# Side-chain swaps in a minibinder for the ATP synthase epsilon chain

The target is the ATP synthase epsilon chain from Alphaproteobacteria.

Target sequence: MATLKVDLVSPERLLASVDADMAQIPGMMGDFTALPGHAPFLSTLRPGVVTIHSGGAQTAYFVTGGFAEVSPEAASVLAEEAVERDQLTRAFLDAKLAEAEAAASIAPEEMKAAAALRVNDYRTLIAHSGL

Starting minibinder: DDEKKFKKFLKKLQKELGDDPSFSPMDIEMINYFFQRQLENYEFKEAQIIEDAKKNKLSKEEIKEKKQKALSEAKKKARRILDLYKKLKKKKKQ

The predicted pose of the binder on its target:
Amino acid sequence: MATLKVDLVSPERLLASVDADMAQIPGMMGDFTALPGHAPFLSTLRPGVVTIHSGGAQTAYFVTGGFAEVSPEAASVLAEEAVERDQLTRAFLDAKLAEAEAAASIAPEEMKAAAALRVNDYRTLIAHSGL
Amino acid sequence: DDEKKFKKFLKKLQKELGDDPSFSPMDIEMINYFFQRQLENYEFKEAQIIEDAKKNKLSKEEIKEKKQKALSEAKKKARRILDLYKKLKKKKKQ
Repeated sequence: MATLKVDLVSPERLLASVDADMAQIPGMMGDFTALPGHAPFLSTLRPGVVTIHSGGAQTAYFVTGGFAEVSPEAASVLAEEAVERDQLTRAFLDAKLAEAEAAASIAPEEMKAAAALRVNDYRTLIAHSGL
Repeated sequence: DDEKKFKKFLKKLQKELGDDPSFSPMDIEMINYFFQRQLENYEFKEAQIIEDAKKNKLSKEEIKEKKQKALSEAKKKARRILDLYKKLKKKKKQ
């Protein structure tokens, strides 16, 4: 059975390094799935969940941003910040939303749209998280 | 000022990456995109420090201290990102 080597790292640590069946990744242009044999692909990330499927199990990590590089054999995800999903709390998401709202309130004109998008991303995550 | 210092630091890291022949143009593009994100995050942090300083009437010395800490943390994070990317590219060559 073909597998995909998935690495997920942040500046603080290596969060995952596994042979996976697939990875679901929150790309800037929309969520996408990396599979073995996937054409080469590079994307920046929006705040969201990376899900790695291996051996019938899945592991999930929340990322705040970063980028992903996908090839037929591998997916490498470098995250700005990342936490295991089972460690994710409402308090953490509320703090990230507050941070994004503060940034948006003082964003220079050329950055207002990007700042607003991050606020909306966190509001959507909170609304759908069940936390 | 501190934003110009951070930009200069990022340019140094970009040159380090560009001087390494093991990195492709795609590698360079990815890291440059990530560094642009770090610059945007730093600009937001600096603006927040200035706003908080006005709200809380911080002294010039307190503002300088907060800016220096933010600059140091931003440089450290950018260096870690580059170093982790280098490790990942080495691992794939094996």

All structures and effects described here are computed predictions of the binding interface, not measurements.

## Round 1: F34Q+R37I+R80I

The starting design is our first reference, the best binder so far. Its F34 rests on target G66, F67 and E80, its R37 forms a salt bridge with target E80, and its R80 lies against target P11.

In this variant, predicted binding is far weaker than in the reference. No reliable pose emerges. Losing an aromatic ring and a charge pair could both hurt, but simultaneous swaps cannot be judged separately.

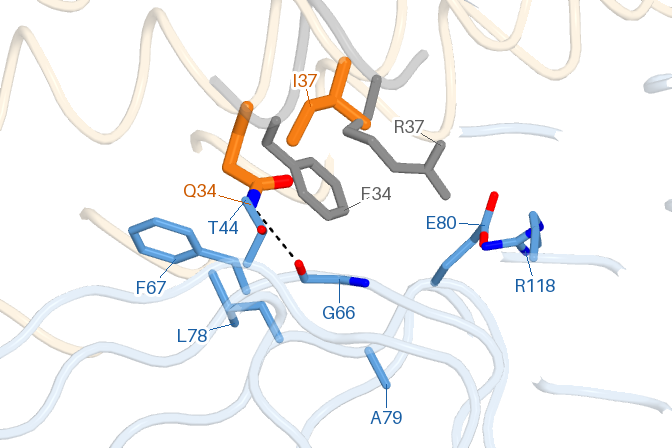
F34Q and R37I near target G66, F67 and E80, with old side chains gray, new ones orange and target residues blue. Here and below, any dashes link polar atoms that lie close in one sampled model; the text goes by what most predictions agree on, which may be fewer bonds.

## Round 2: E51H

Binder E51, on helix 2, only grazes target I106.

E51H has essentially no effect on predicted binding and is set aside. Histidine finds no steady partner, which suggests that this position contributes little.

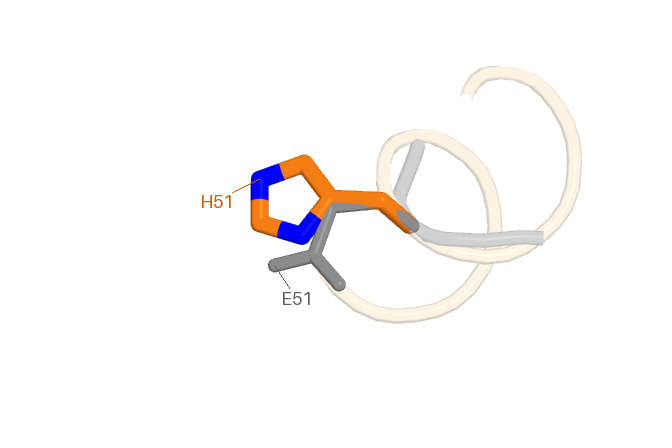
E51H, with the old binder overlaid on the new pose and no target residue close enough to draw.

## Round 3: F44K

Binder F44, also on helix 2, sits against target A103, A107, P108 and M111.

The F44K variant is predicted to bind more weakly than the reference. Its pose is uncertain, but a charged lysine is probably a poor substitute for a ring on this nonpolar patch.

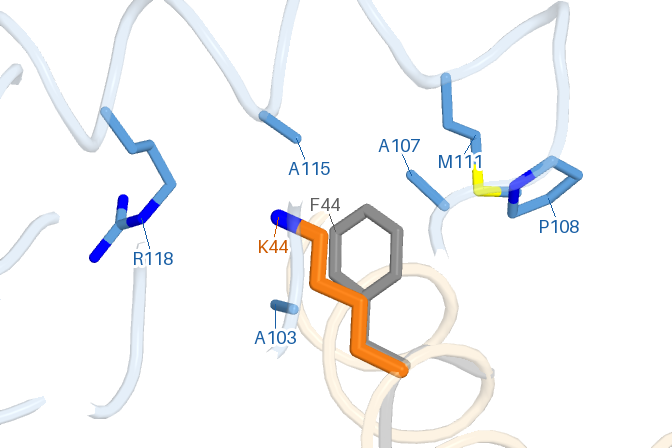
F44K laid onto the earlier pose, near target A103, A107, P108 and M111.

## Round 4: K89H

On helix 3, binder K89 forms a salt bridge with target E69.

If K89H goes ahead, the prediction is a near tie, so the reference stays. Histidine makes no lasting contact, implying that the salt bridge is dispensable here.

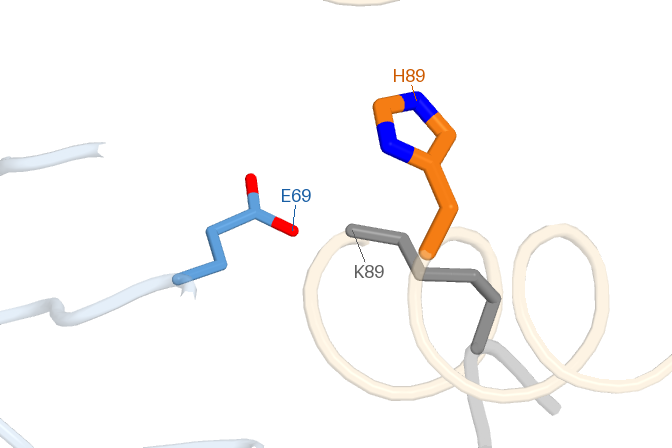
K89H beside target E69.

## Round 5: K92Q

Binder K92, near the end of helix 3, brushes target E69, A74 and S76.

With K92Q, the modelled bond with the target is stronger, and this variant becomes the reference. Glutamine lies against target E69 and hydrogen-bonds to its backbone, as well as to target S71 and S76. An amide both donates and accepts hydrogen bonds, which likely suits these polar strands better than lysine's donor-only tip.

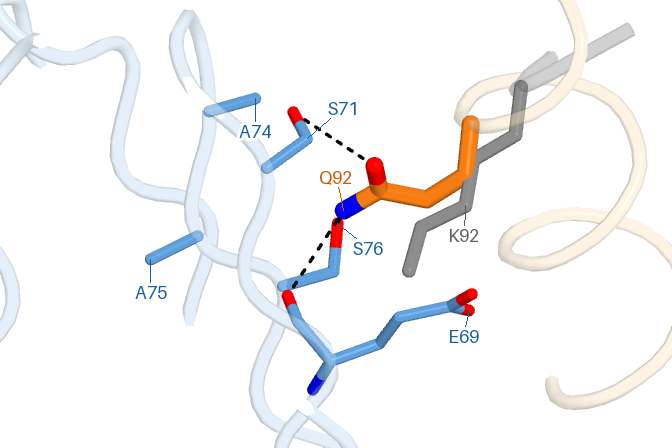
K92Q near target E69, S71, A74 and S76, with the old binder overlaid on the new pose.

## Round 6: F34E+K77L+Q92L

Binder F34 now covers target G66, F67, L78 and E80. Binder K77 touches target P11 and pairs with target E12, while binder Q92 makes the hydrogen bonds just described.

Together, these swaps sharply weaken predicted binding and are dropped. There is no trustworthy pose to inspect. Plausibly, glutamate fits badly on a hydrophobic surface beside target E80, and the leucines cannot replace the polar links.

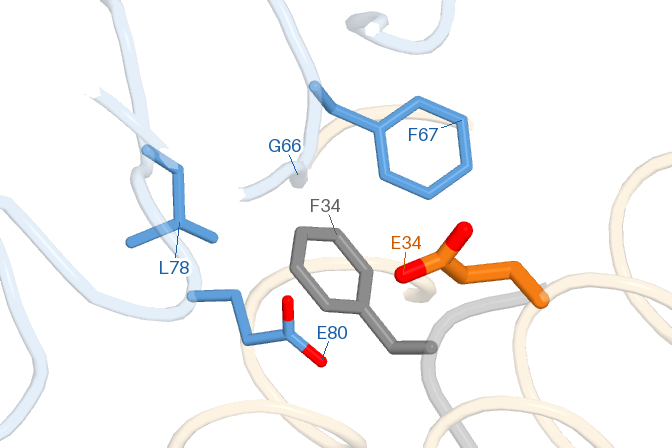
F34E near target G66, F67, L78 and E80.

## Round 7: R37L+E43N+F44D

Binder R37 pairs with target E80, though it also sits near the like-charged target R118. Binder E43 skims target I106, and binder F44 now leans on target E99 and A102.

This variant is expected to bind far more weakly than the reference. The model cannot place it with confidence. A lost salt bridge and an aspartate facing target E99 are both possible causes.

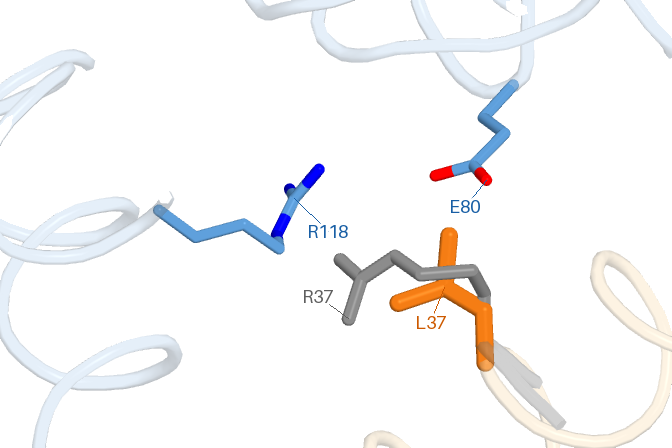
R37L laid onto the earlier pose, near target E80 and R118.

## Round 8: F44E

Here binder F44 changes alone, at its site against target E99 and A102.

If F44E goes ahead, the reference remains by far the better predicted binder. Again no pose is dependable. Since lysine also does worse here, losing the hydrophobic ring is the likely common cause, perhaps compounded by repulsion from target E99.

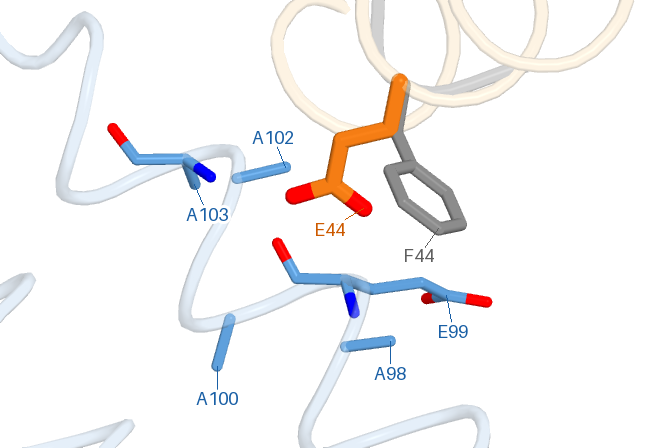
F44E laid onto the earlier pose, near target E99, A102 and A103.

## Round 9: E40R

Binder E40, on helix 2, makes only glancing contact with target M111.

In the E40R variant, computed binding is weaker than in the reference, so glutamate stays. Arginine touches target M111 just as lightly, and the contacts do not explain the loss.

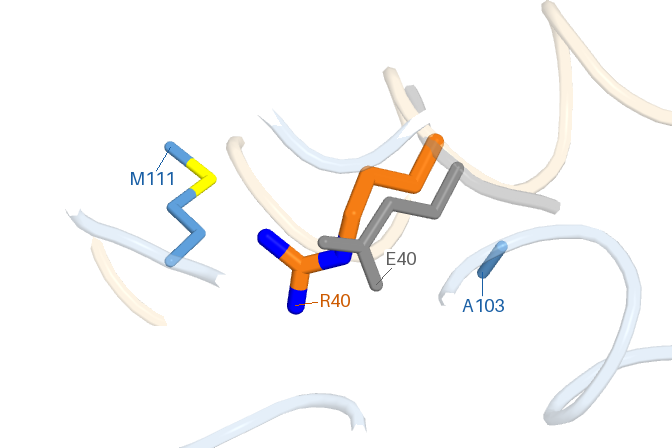
E40R near target A103 and M111.

## Round 10: M30L

Binder M30, on helix 2, lies against target L42 and T44.

M30L greatly improves predicted binding and gives us a new reference. The pose shifts, and leucine nestles among target L42, F67, E69 and L78. Binder M26 gains contact with target P40 and E69, while binder Y33 and F34 leave target G66.

Leucine is branched and less flexible than methionine, so it probably seats more snugly on this largely hydrophobic sheet. Notice how a conservative swap can rearrange contacts well beyond its own position.

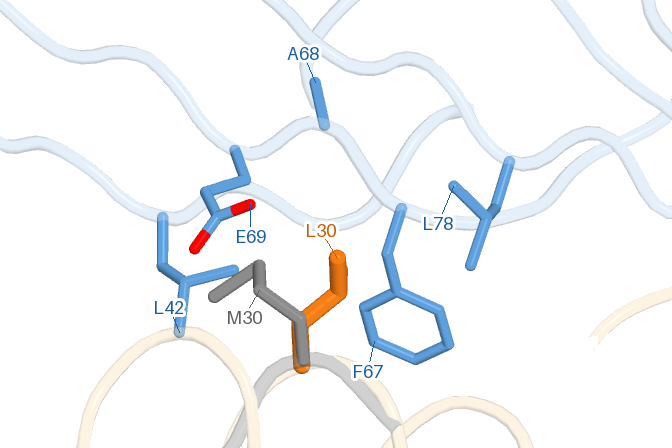
M30L among target L42, F67, E69 and L78, with the old binder overlaid on the new pose.

## Round 11: D27S+Y33L+Q48L

Binder D27 makes a backbone hydrogen bond with target E69, but brings a like charge close to it. Binder Y33 rests on target L42 and F67, and binder Q48 grazes target A102 and I106.

This variant is predicted to bind more strongly, and all three swaps carry forward into the reference. S27 hydrogen-bonds to target E69, L33 keeps tyrosine's partners, and L48 only brushes target A102. Relief of charge repulsion is an attractive explanation, although no swap is tested alone.

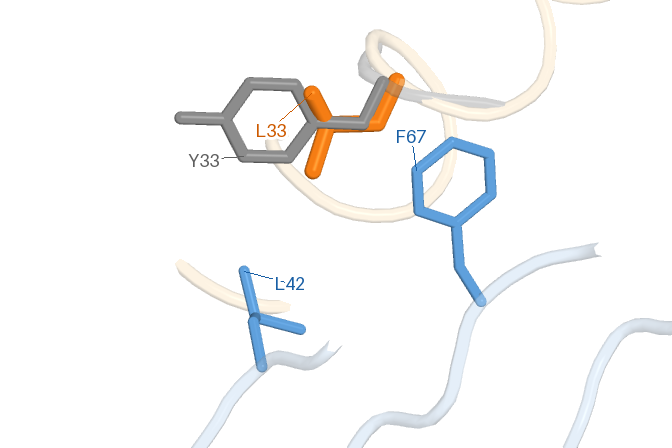
Y33L against target L42 and F67.

## Round 12: L33F+E51R+R80L

Binder L33 contacts target L42 and F67, and binder E51 skims target I106. Binder R80 hydrogen-bonds to the backbone of target P11 and E12.

If these swaps go ahead, the reference is still the better binder in the model. F33 keeps the same partners and R51 hydrogen-bonds to target S105, but L80 merely rests on target P11. Binder R37 also stops packing against target F67 and E80. The lost backbone hydrogen bonds or the bulkier ring may be responsible.

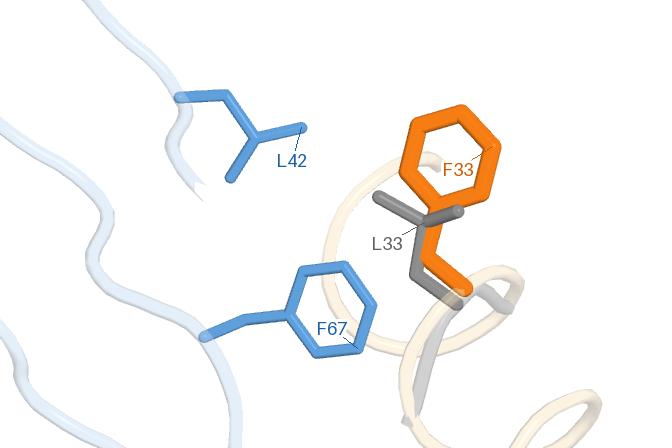
L33F against target L42 and F67.

## Round 13: K12E+Y42L+I81L

Binder K12 and Y42 have no steady target partners, whereas binder I81 sits on target V9, S10, P11 and L78.

In this variant, predicted binding is about as strong as in the reference, which stays. E12 and L42 of the binder remain uninvolved, and L81 keeps isoleucine's contacts. Either branched side chain seems to fit.

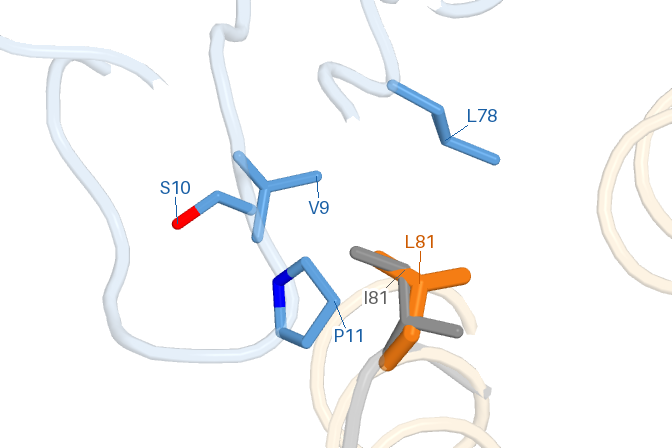
I81L against target V9, S10, P11 and L78.

## Round 14: N41Q

Binder N41, on helix 2, hydrogen-bonds to target E80.

N41Q leaves computed binding much the same and is not kept. Glutamine makes the same link, so the amide probably matters more than its reach.

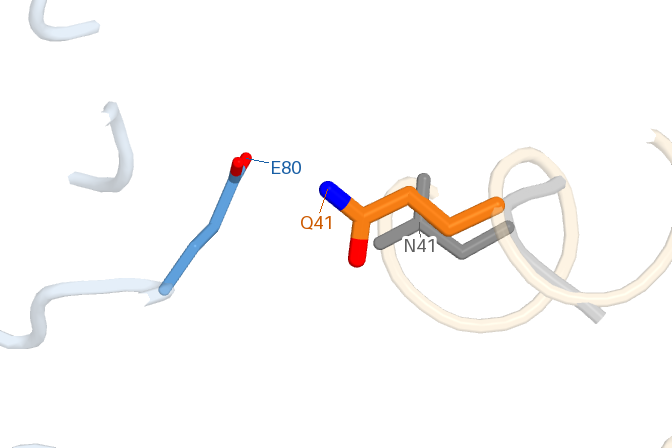
N41Q beside target E80.

## Round 15: E51H

This swap returns on the current reference, where binder E51 still just brushes target I106.

The variant is expected to bind on par with the reference, which is retained. Histidine again has no stable contact, consistent with a peripheral position.

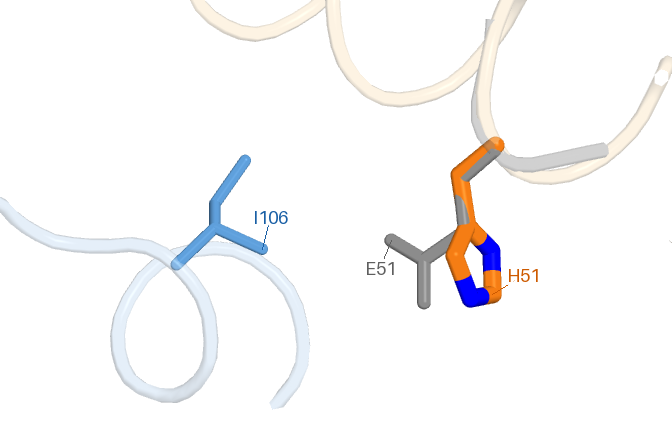
E51H near target I106.

## Round 16: E29Q

Binder E29, on helix 2, leans on target L42.

If E29Q goes ahead, the reference is roughly matched in predicted binding, so it stands. Glutamine preserves the contact, which likely depends on shape more than charge.

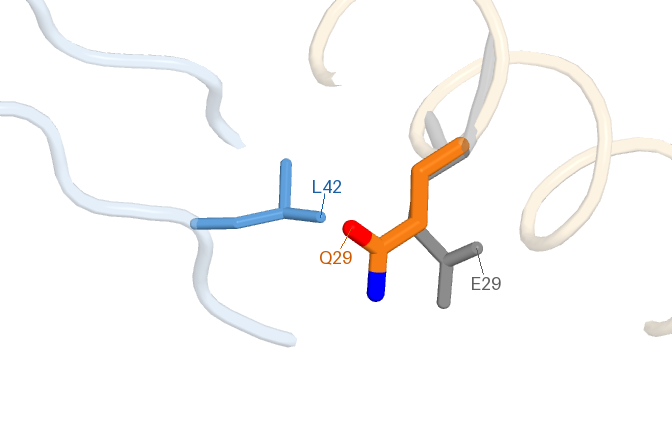
E29Q against target L42.

## The design with D27S+M30L+Y33L+Q48L+K92Q

The best design overall comes from round 11. It has a confidently modelled interface and is predicted to bind far better than the start.

Final minibinder: DDEKKFKKFLKKLQKELGDDPSFSPMSIELINLFFQRQLENYEFKEALIIEDAKKNKLSKEEIKEKKQKALSEAKKKARRILDLYKKLKKKQKQ

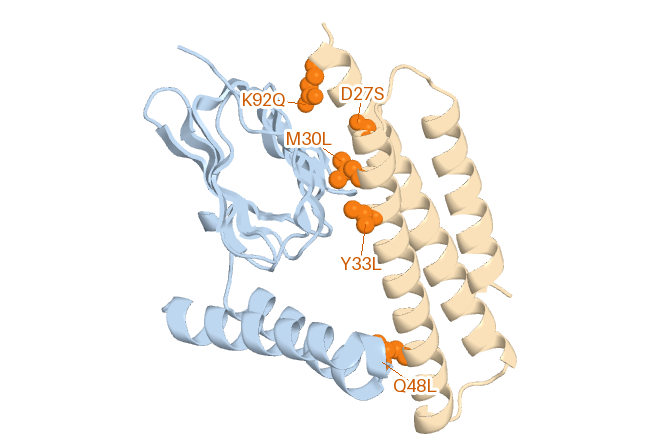
The whole final complex, with the target pale blue, the binder pale orange and the changed side chains as orange spheres.

## What this target wants

The predictions favor a hydrophobic core over target L42, F67 and L78. Leucine at binder position 30 has the clearest support, with L33 and F34 alongside. Isoleucine or leucine at binder 81 covers target V9 through P11. Binder F44 meets the target's helix around A102, A103 and I106, where charged replacements are disfavored.

Around this core, the models favor well-placed polar groups. Binder Q92 ends up hydrogen-bonding to target D7 and S76, and neutral binder S27 to target E69. Binder R37 and an amide at 41 engage target E80, while binder R80 holds the backbone of target P11 and E12.

Avoid charge at binder 44 and arginine at 40. Be wary of polar residues at binder 34 and nonpolar ones at 37, 80 or 92, although that evidence comes only from combined swaps. Binder positions 29, 51 and 89 appear tolerant of the single swaps tried.